The starting design is a 74-residue minibinder that lays two helices, joined by a short loop, against a largely helical surface of its target, a fungal N-terminal domain-containing protein from Leotiomycetes. All structures and binding effects described here come from computation rather than measurement.

Target sequence: MDPGTALAIVGLGLDAVKDLHSYYVVWKDRDRDVEEVGQQLIWLMNLFQTMQITLKQDDLNPAQVQMICGSIKKCEEIITKLKVKLAKVKREGDPRTLLKKLDDQRRRALYPFKKGTIGGLLDLIDSCKEEMKMVIPLLNL

Starting binder sequence: MSESEKEIAELARRIAELRRKIRKQMRVVVDLLEYGPPGENEKALNKAQAELNKLGDELVAVVAAKRRAQRRAQ

This is the structural model for those sequences.
């Protein structure tokens, strides 16, 4: 995988993670599981942003760039699954409109934050951590 | 040295300085990433990342400016 392709994949992942975070962050104070997934999404945003900066540098060791690109290739399926989760979440409605309706009714609810969706996101993030654990120290080379 | 050559040299020096700053700031961010999910470190990670992003954006702009100056010199 060349660095340009790797950069494009990370960019798609970053966009998806930013959108997922913006969806969940309005609910962070209402549910501990939502707070946790939000924190994990923040971690992933920072990882992808750091990868983008690393790959944009033009004085990198080629062998180290290829190791980073290889890890991004392994995460490509995970990034695709993050985009699928985002699409599913978006079909369930606007979280700000829903939050206002629940507040007007003086109700607490985890909708649209079904526990399965949150669990699935946490599993995807854990898989990304496994694929990236060898690469994170290399981001500063 | 022509004015064009002086401009290109100054931009090259700026790029080198930004690369050094980026490597230093990346070490800060990477150390926080290796700590794990941000939990207690969320503010520190976001602040460190924001500074890294600012430096990265500046590097992109200066590299583009150097490329434009080189094209004008041809």
């Amino acid at each position: 995988m060349d660095p340009g392709t790797a950069l494009a994949i990370v960019g798609l992942g970053l966009d998806a993670v930013k959108d997922l975070h913006s969806y969940y962050v309005v609910w962070k104070d209402r549910d501990r599981d939502v707070e946790e997934v939000g924190q994990q999404l923040i971690w992933l945003m920072n990882l992808f942003q750091t990868m983008q900066i690393t790959l944009k540098q033009d004085d990198l060791n080629p062998a180290q760039v290829q190791m980073i690109c290889g890890s991004i290739k392994k995460c490509e399926e995970i990034i695709t699954k993050l985009k699928v989760k985002l699409a599913k979440v978006k079909r369930e409605g606007d979280p700000r409109t829903l939050l206002k309706k629940l507040d007007d009714q003086r109700r607490r609810a985890l909708y649209p934050f079904k526990k399965g969706t949150i669990g699935g996101l946490l599993d995807l993030i854990d898989s990304c951590k496994e694929e990236m654990k060898m690469v994170i120290p290399l981001l500063n080379l | 040295m022509s004015e064009s050559e002086k401009e290109i040299a100054e931009l090259a020096r700026r790029i080198a300085e930004l690369r050094r700053k980026i490597r230093k700031q990346m070490r800060v961010v990477v150390d926080l990433l290796e700590y794990g999910p941000p939990g207690e470190n969320e503010k520190a990670l976001n602040k460190a990342q924001a500074e890294l992003n600012k430096l990265g954006d500046e590097l992109v702009a200066v590299v583009a400016a150097k490329r434009r100056a080189q094209r004008r010199a041809q």

On the binder's first helix, Arg19 and Arg23 form salt bridges with a target loop carrying Asp58 and Asp59. Further along, Met26, Val30, Leu33 and Glu34 cover a mostly hydrophobic stretch of the target that includes Trp43, Leu47, Ile53, Ile136 and Leu139. The binder's loop brings Pro37 and Pro38 against target Gln39, Gln40 and Trp43. Its second helix follows the target from Ile42 to Ile53, with hydrogen bonds from binder Asn46 to target Asn46 and from binder Gln49 to target Thr50. Mutations always refer to the binder, and each variant is made from, and compared with, the best design so far.

Bearing the Q49Y substitution, the binder is predicted to bind far less strongly. Its original Gln49 lies against target Asn46 and Gln49 while hydrogen-bonding to Thr50. The variant has no reliable modelled placement, but a rigid aromatic ring plausibly cannot make that bond from the same space.

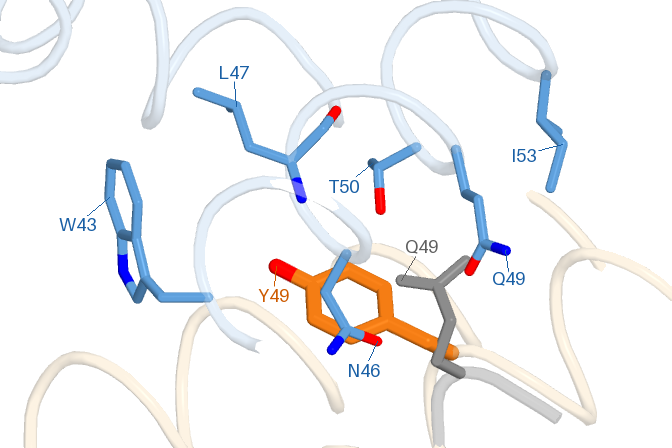
Q49Y overlaid on the earlier pose near target Asn46, Gln49 and Thr50, with the old side chain gray, the new one orange and target residues blue. Each close-up shows one of several predicted models, with close polar atoms joined by dashes; the description keeps to bonds found in a majority of the models.

In silico, the affinity of R23T+L33M+Q49H falls far below that of the starting design, and its position on the target is uncertain. Threonine lacks the charge that pairs Arg23 with target Asp59, methionine reshapes the contact with target Trp43 and Leu47, and histidine alters the hydrogen-bonding partner of target Thr50. Any of these could be responsible.

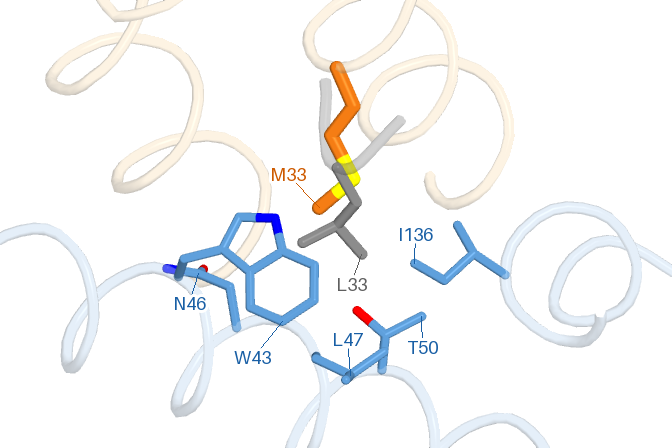
L33M overlaid on the earlier pose beside target Trp43 and Leu47.

Under N46G, predicted affinity goes down. The hydrogen bond to target Asn46 disappears, and a new contact between binder Arg23 and target Leu141 does not compensate. Glycine also tends to destabilize helices, which may add to the cost.

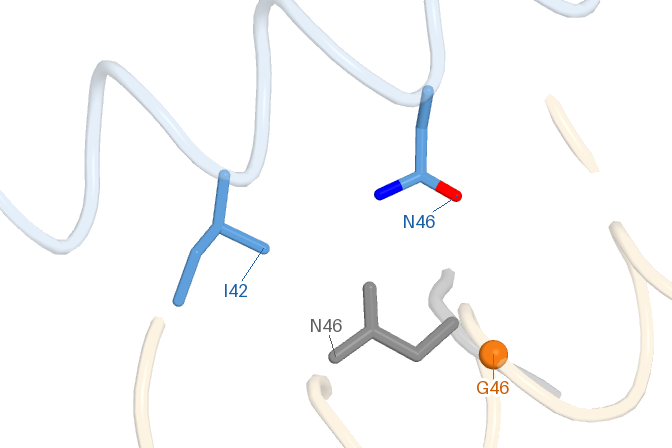
N46G beside target Ile42 and Asn46.

Computed affinity for E42I+L45F+L52T is severely compromised. These second-helix positions originally touch target Ile42, Asn46, and Thr50 with Ile53, respectively. No dependable binding arrangement emerges, so crowding by phenylalanine and the poorer helix propensity of isoleucine and threonine remain only possible causes.

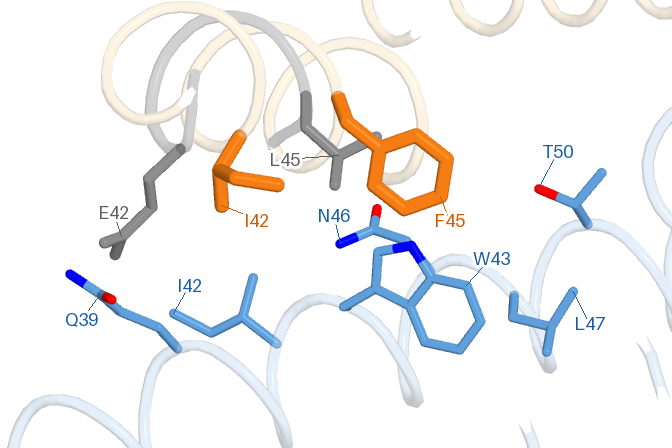
L45F and E42I overlaid on the earlier pose near target Ile42, Trp43 and Asn46.

With N46Y, the binder is expected to bind less strongly. Tyrosine finds no lasting partner, and binder Val30 and Glu42 lose touch with target Leu139 and Ile42. Since both a smaller and a larger residue forfeit the hydrogen bond to target Asn46, asparagine's amide and length appear well matched to this site.

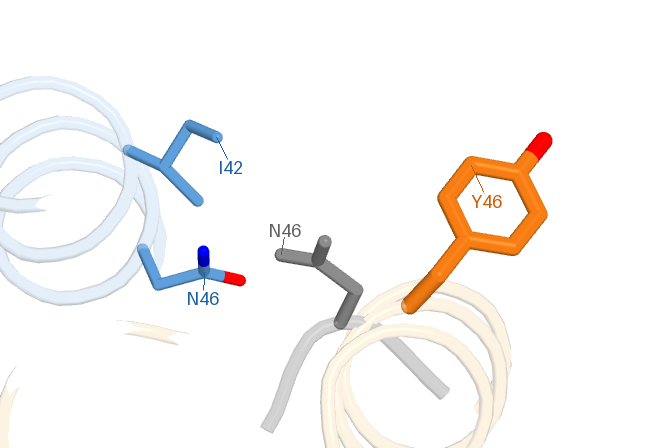
N46Y beside target Ile42 and Asn46.

The modelled affinity of L33Y declines sharply, leaving no well-defined complex. Binder Leu33 nestles against target Trp43 and Leu47, and its backbone hydrogen-bonds to Trp43. A longer, flat side chain ending in a hydroxyl probably fits this close hydrophobic contact poorly.

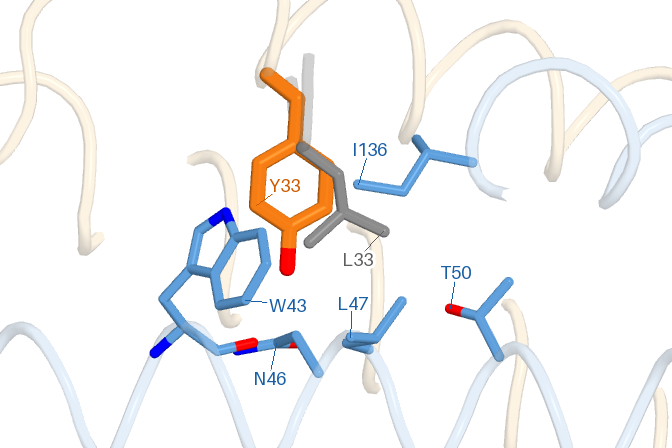
L33Y overlaid on the earlier pose beside target Trp43 and Leu47.

Under E34K+Q49E+L52F, predicted affinity drops steeply and the binder cannot be placed with confidence. The mutations reverse a charge beside target Ile136, turn the amide facing Thr50 into a carboxylate, and enlarge the side chain against Thr50 and Ile53. Their individual effects cannot be separated.

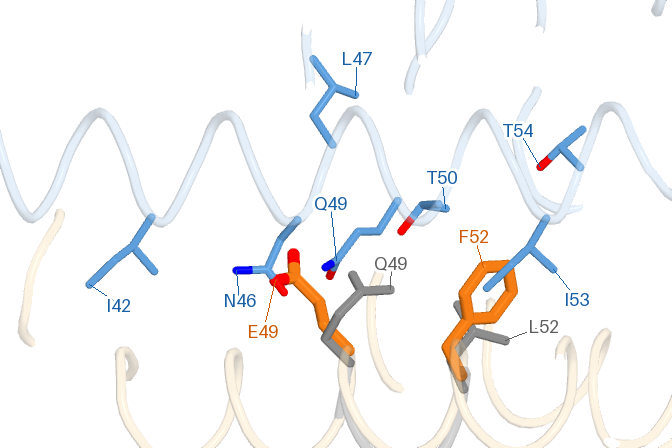
Q49E and L52F overlaid on the earlier pose near target Asn46, Thr50 and Ile53.

Predicted affinity for P38G is improved, and this variant becomes the best design so far. Pro38 in the binder's loop rests on target Gln39 and Trp43, whereas glycine only grazes Gln39. Elsewhere, binder Met26 and Val29 gain contact with target Thr50. A more flexible loop may let the first helix settle better, outweighing the local loss.

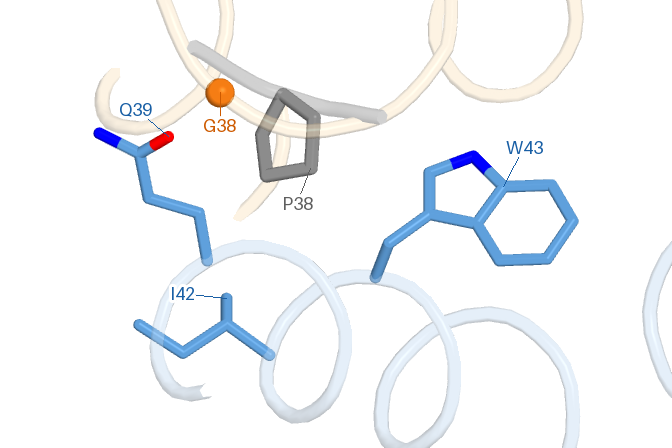
P38G beside target Gln39, Ile42 and Trp43.

Bearing M26E in addition to Gly38, the binder is predicted to bind much more weakly, with no clear resting place on the target. Binder Met26 sits among target Thr50, Ile53 and Leu139. Glutamate would bring a carboxylate into this partly hydrophobic site, probably shedding water without finding suitable partners.

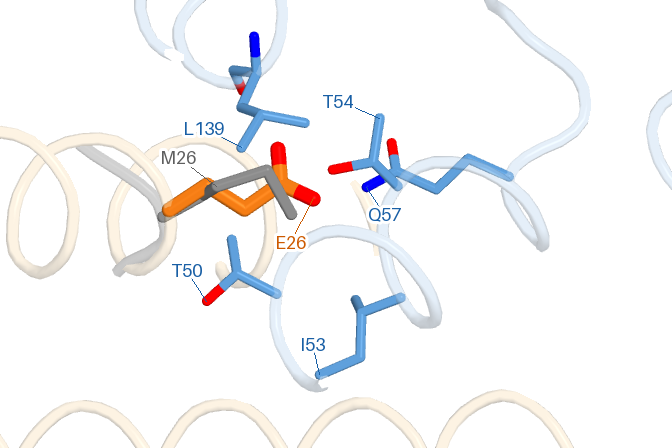
M26E overlaid on the earlier pose near target Thr50, Ile53 and Leu139.

In silico, R19E+G38M+N53Y falls well short of the best design so far in affinity and yields no trustworthy complex. Glutamate at position 19 would replace a salt bridge to target Asp58 with repulsion. However, the variant also removes the loop glycine and adds a ring where binder Asn53 only brushes target Gln49 and Ile53, so charge may not be the whole explanation.

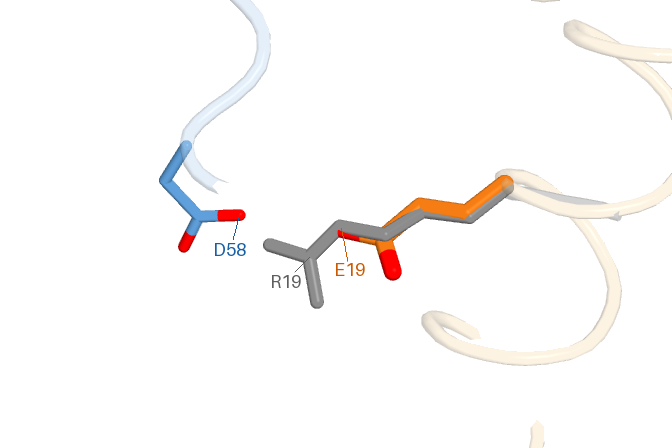
R19E overlaid on the earlier pose beside target Asp58.

Under M26I+E42N+L45F, expected affinity goes down greatly, and the binding geometry is unresolved. Isoleucine has less reach than methionine toward target Thr50, Ile53 and Leu139, while the other mutations alter contacts with target Ile42 and Asn46. L45F has now appeared in two much weaker variants, though always with other changes.

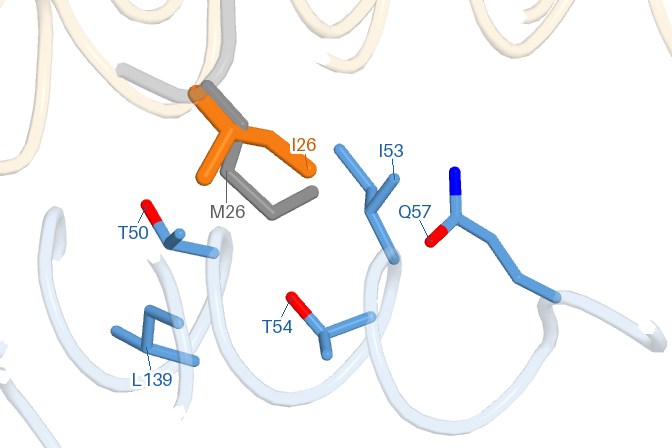
M26I beside target Thr50, Ile53 and Leu139.

Computed affinity for M26K is improved, so Lys26 is carried forward with Gly38. Lysine keeps methionine's contacts with target Thr50 and Leu139 and adds hydrogen bonds to Thr54, Gln57 and the backbone of Leu139. It gives up target Ile53, and binder Val29 slips off Thr50. The site seems to favor a long nonpolar stem ending in a hydrogen-bond donor, a combination that methionine, glutamate and isoleucine all lack.

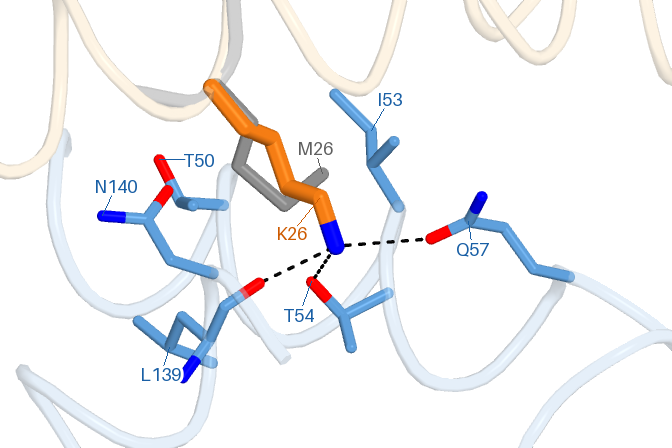
M26K among target Thr50, Thr54, Gln57 and Leu139.

Carrying E42L, the binder is predicted to bind less strongly. Whereas glutamate touches only target Ile42, leucine also reaches Gln39 and Trp43, and binder Leu45 gains contact with Trp43. The contacts do not explain the decline, a reminder that a more extensive interface need not be a better one.

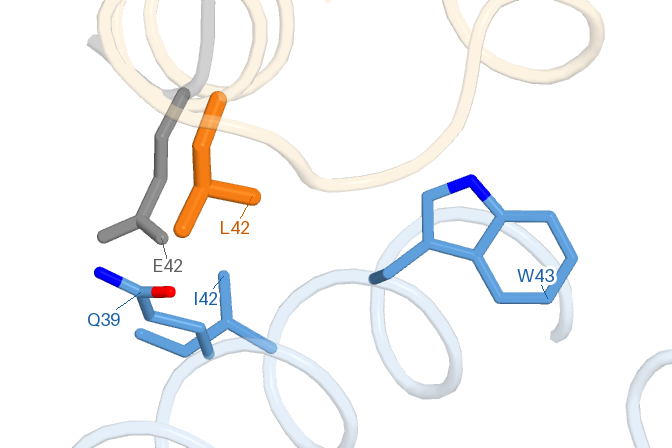
E42L beside target Gln39, Ile42 and Trp43.

The modelled affinity of V60A is on par with that of the best design so far, and the mutation is not kept. Neither valine nor alanine at this second-helix position makes sustained contact with the target, consistent with the small effect.

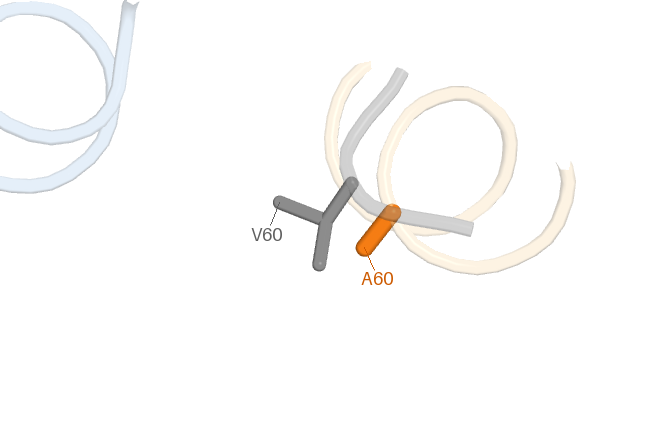
V60A, with no target residue close enough to be drawn.

Under L33T+G36P+L52D, predicted affinity plunges and no convincing complex forms. Threonine shrinks the side chain against target Trp43, Asn46 and Leu47, proline constrains the loop near Trp43, and aspartate puts a charge against Thr50 and Ile53. Each change is a plausible liability, but none is isolated.

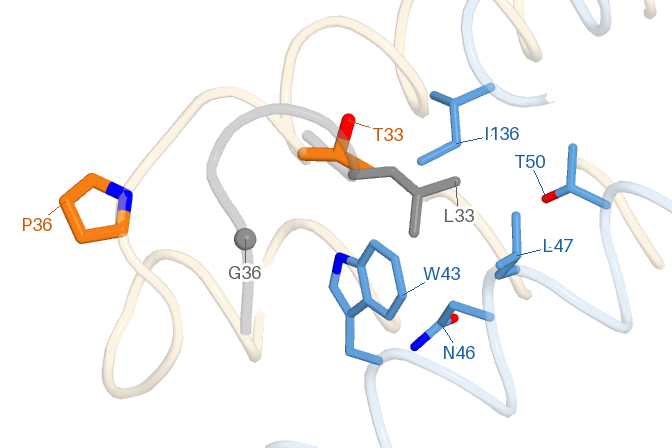
L33T and G36P overlaid on the earlier pose near target Trp43, Asn46 and Leu47.

Computed affinity for V30F+Q49N+V63G is heavily compromised, and the binder's orientation is uncertain. Phenylalanine may crowd target Leu139 and Asn140, which binder Val30 touches, and asparagine may be too short to bond with target Thr50. Val63 hardly meets target Asp58, but glycine there could loosen the second helix.

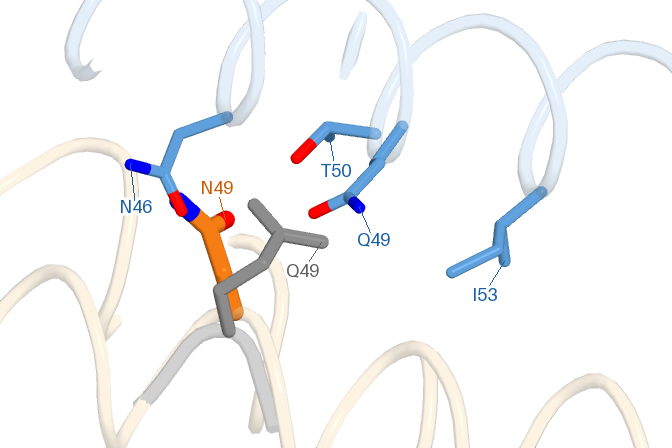
Q49N overlaid on the earlier pose near target Asn46, Gln49 and Thr50.

Bearing Y35Q+E42L+G56A, the binder is predicted to bind more strongly, and all three mutations are retained. Leu42 again spans target Gln39, Ile42 and Trp43, with binder Leu45 joining it at Trp43. Ala56 touches target Ile53 where glycine made no steady contact, while position 35 has no lasting partner before or after. Binder Lys26 gains a hydrogen bond to the backbone of target Leu141, although Arg19 loses its salt bridge to target Asp59 and Leu52 leaves target Thr50.

Because E42L alone lowers predicted affinity, the gain must involve Y35Q, G56A or both, perhaps acting together with it. Alanine's added contact and helix preference offer an attractive explanation, but no variant tests it separately.

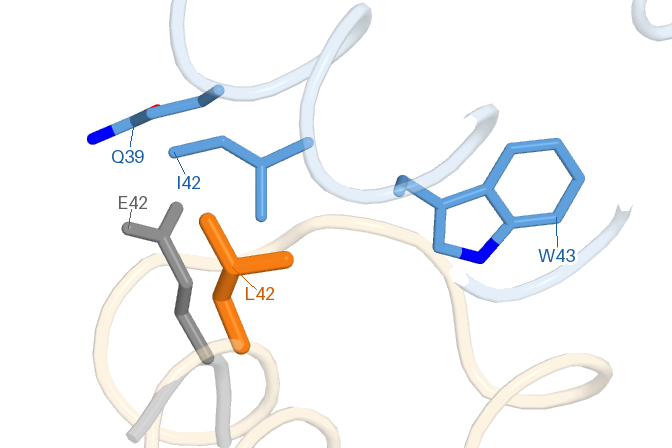
E42L, within the triple variant, beside target Gln39, Ile42 and Trp43.

In silico, the affinity of E10A matches that of the best design so far, and Glu10 stays. This first-helix position has no steady target contact with either residue. Binder Lys26 loses its nonpolar contacts with target Thr50 and Leu139 in this model, without evident cost.

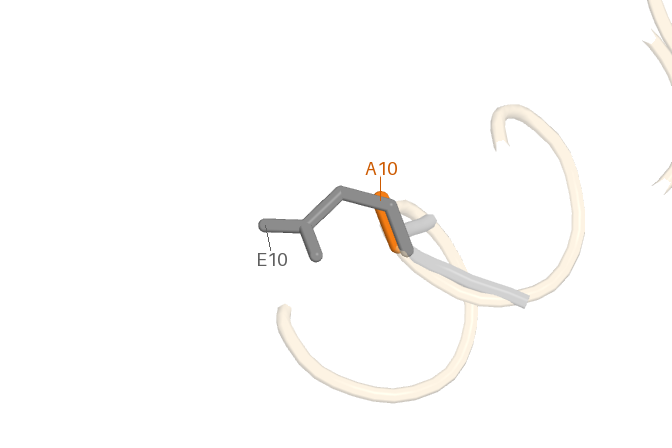
E10A, with no target residue near enough to be shown.

Under R19K, predicted affinity holds steady, so the mutation is not adopted. Lysine preserves the salt bridge to target Asp58, suggesting that either positive side chain serves here. A new hydrogen bond from binder Asn53 to target Gln49 brings no clear advantage.

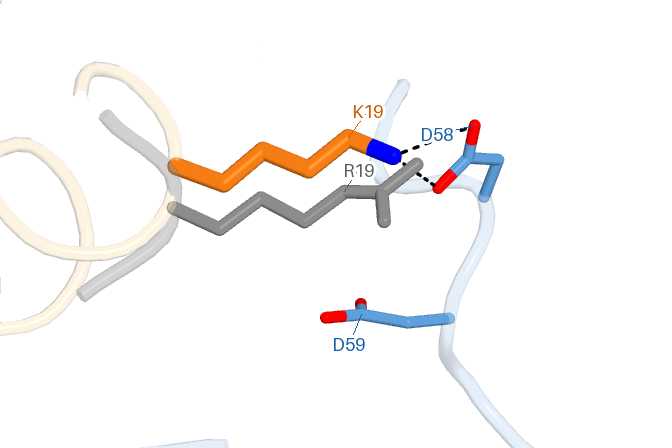
R19K beside target Asp58 and Asp59.

The best design overall is M26K+Y35Q+P38G+E42L+G56A. It has a confidently modelled interface and is predicted to bind far more strongly than the starting design.

Final binder sequence: MSESEKEIAELARRIAELRRKIRKQKRVVVDLLEQGPGGENLKALNKAQAELNKLADELVAVVAAKRRAQRRAQ

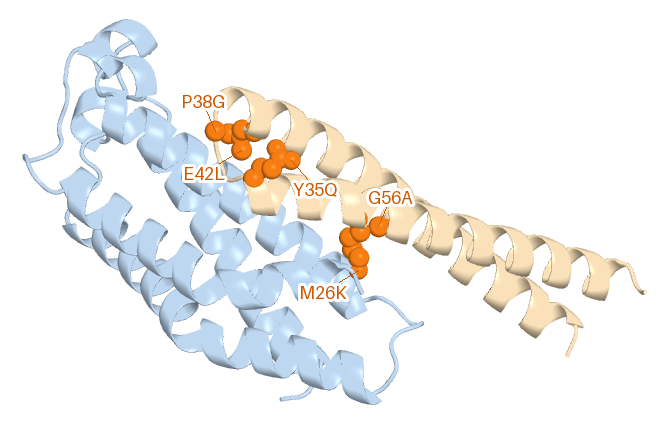
The final complex, with the target pale blue, the binder pale orange and the side chains that differ from the start as orange spheres.

Against this target, the predictions favor a compact hydrophobic center bordered by well-placed polar groups. On the binder's first helix, Leu33 covers target Trp43 and Leu47, and Val30 meets Ile136, Leu139 and Asn140. Position 26 does best with lysine, whose stem lies along target Thr50 and Leu139 while its amino group can bond to Thr54, Gln57 and nearby backbone. Positive residues at binder positions 19 and 23 complement target Asp58 and Asp59.

In the binder's loop, glycine is preferred to proline at position 38. On the second helix, the predictions favor keeping Asn46 and Gln49 for their hydrogen bonds to target Asn46 and Thr50, along with Leu45 and Leu52 for nonpolar contact. Leu42, Ala56 and Gln35 are supported only as a set. The clearest changes to avoid are tyrosine at binder positions 33, 46 or 49, glycine at 46 and glutamate at 26, while alanine at the noncontacting positions 10 and 60 makes little predicted difference.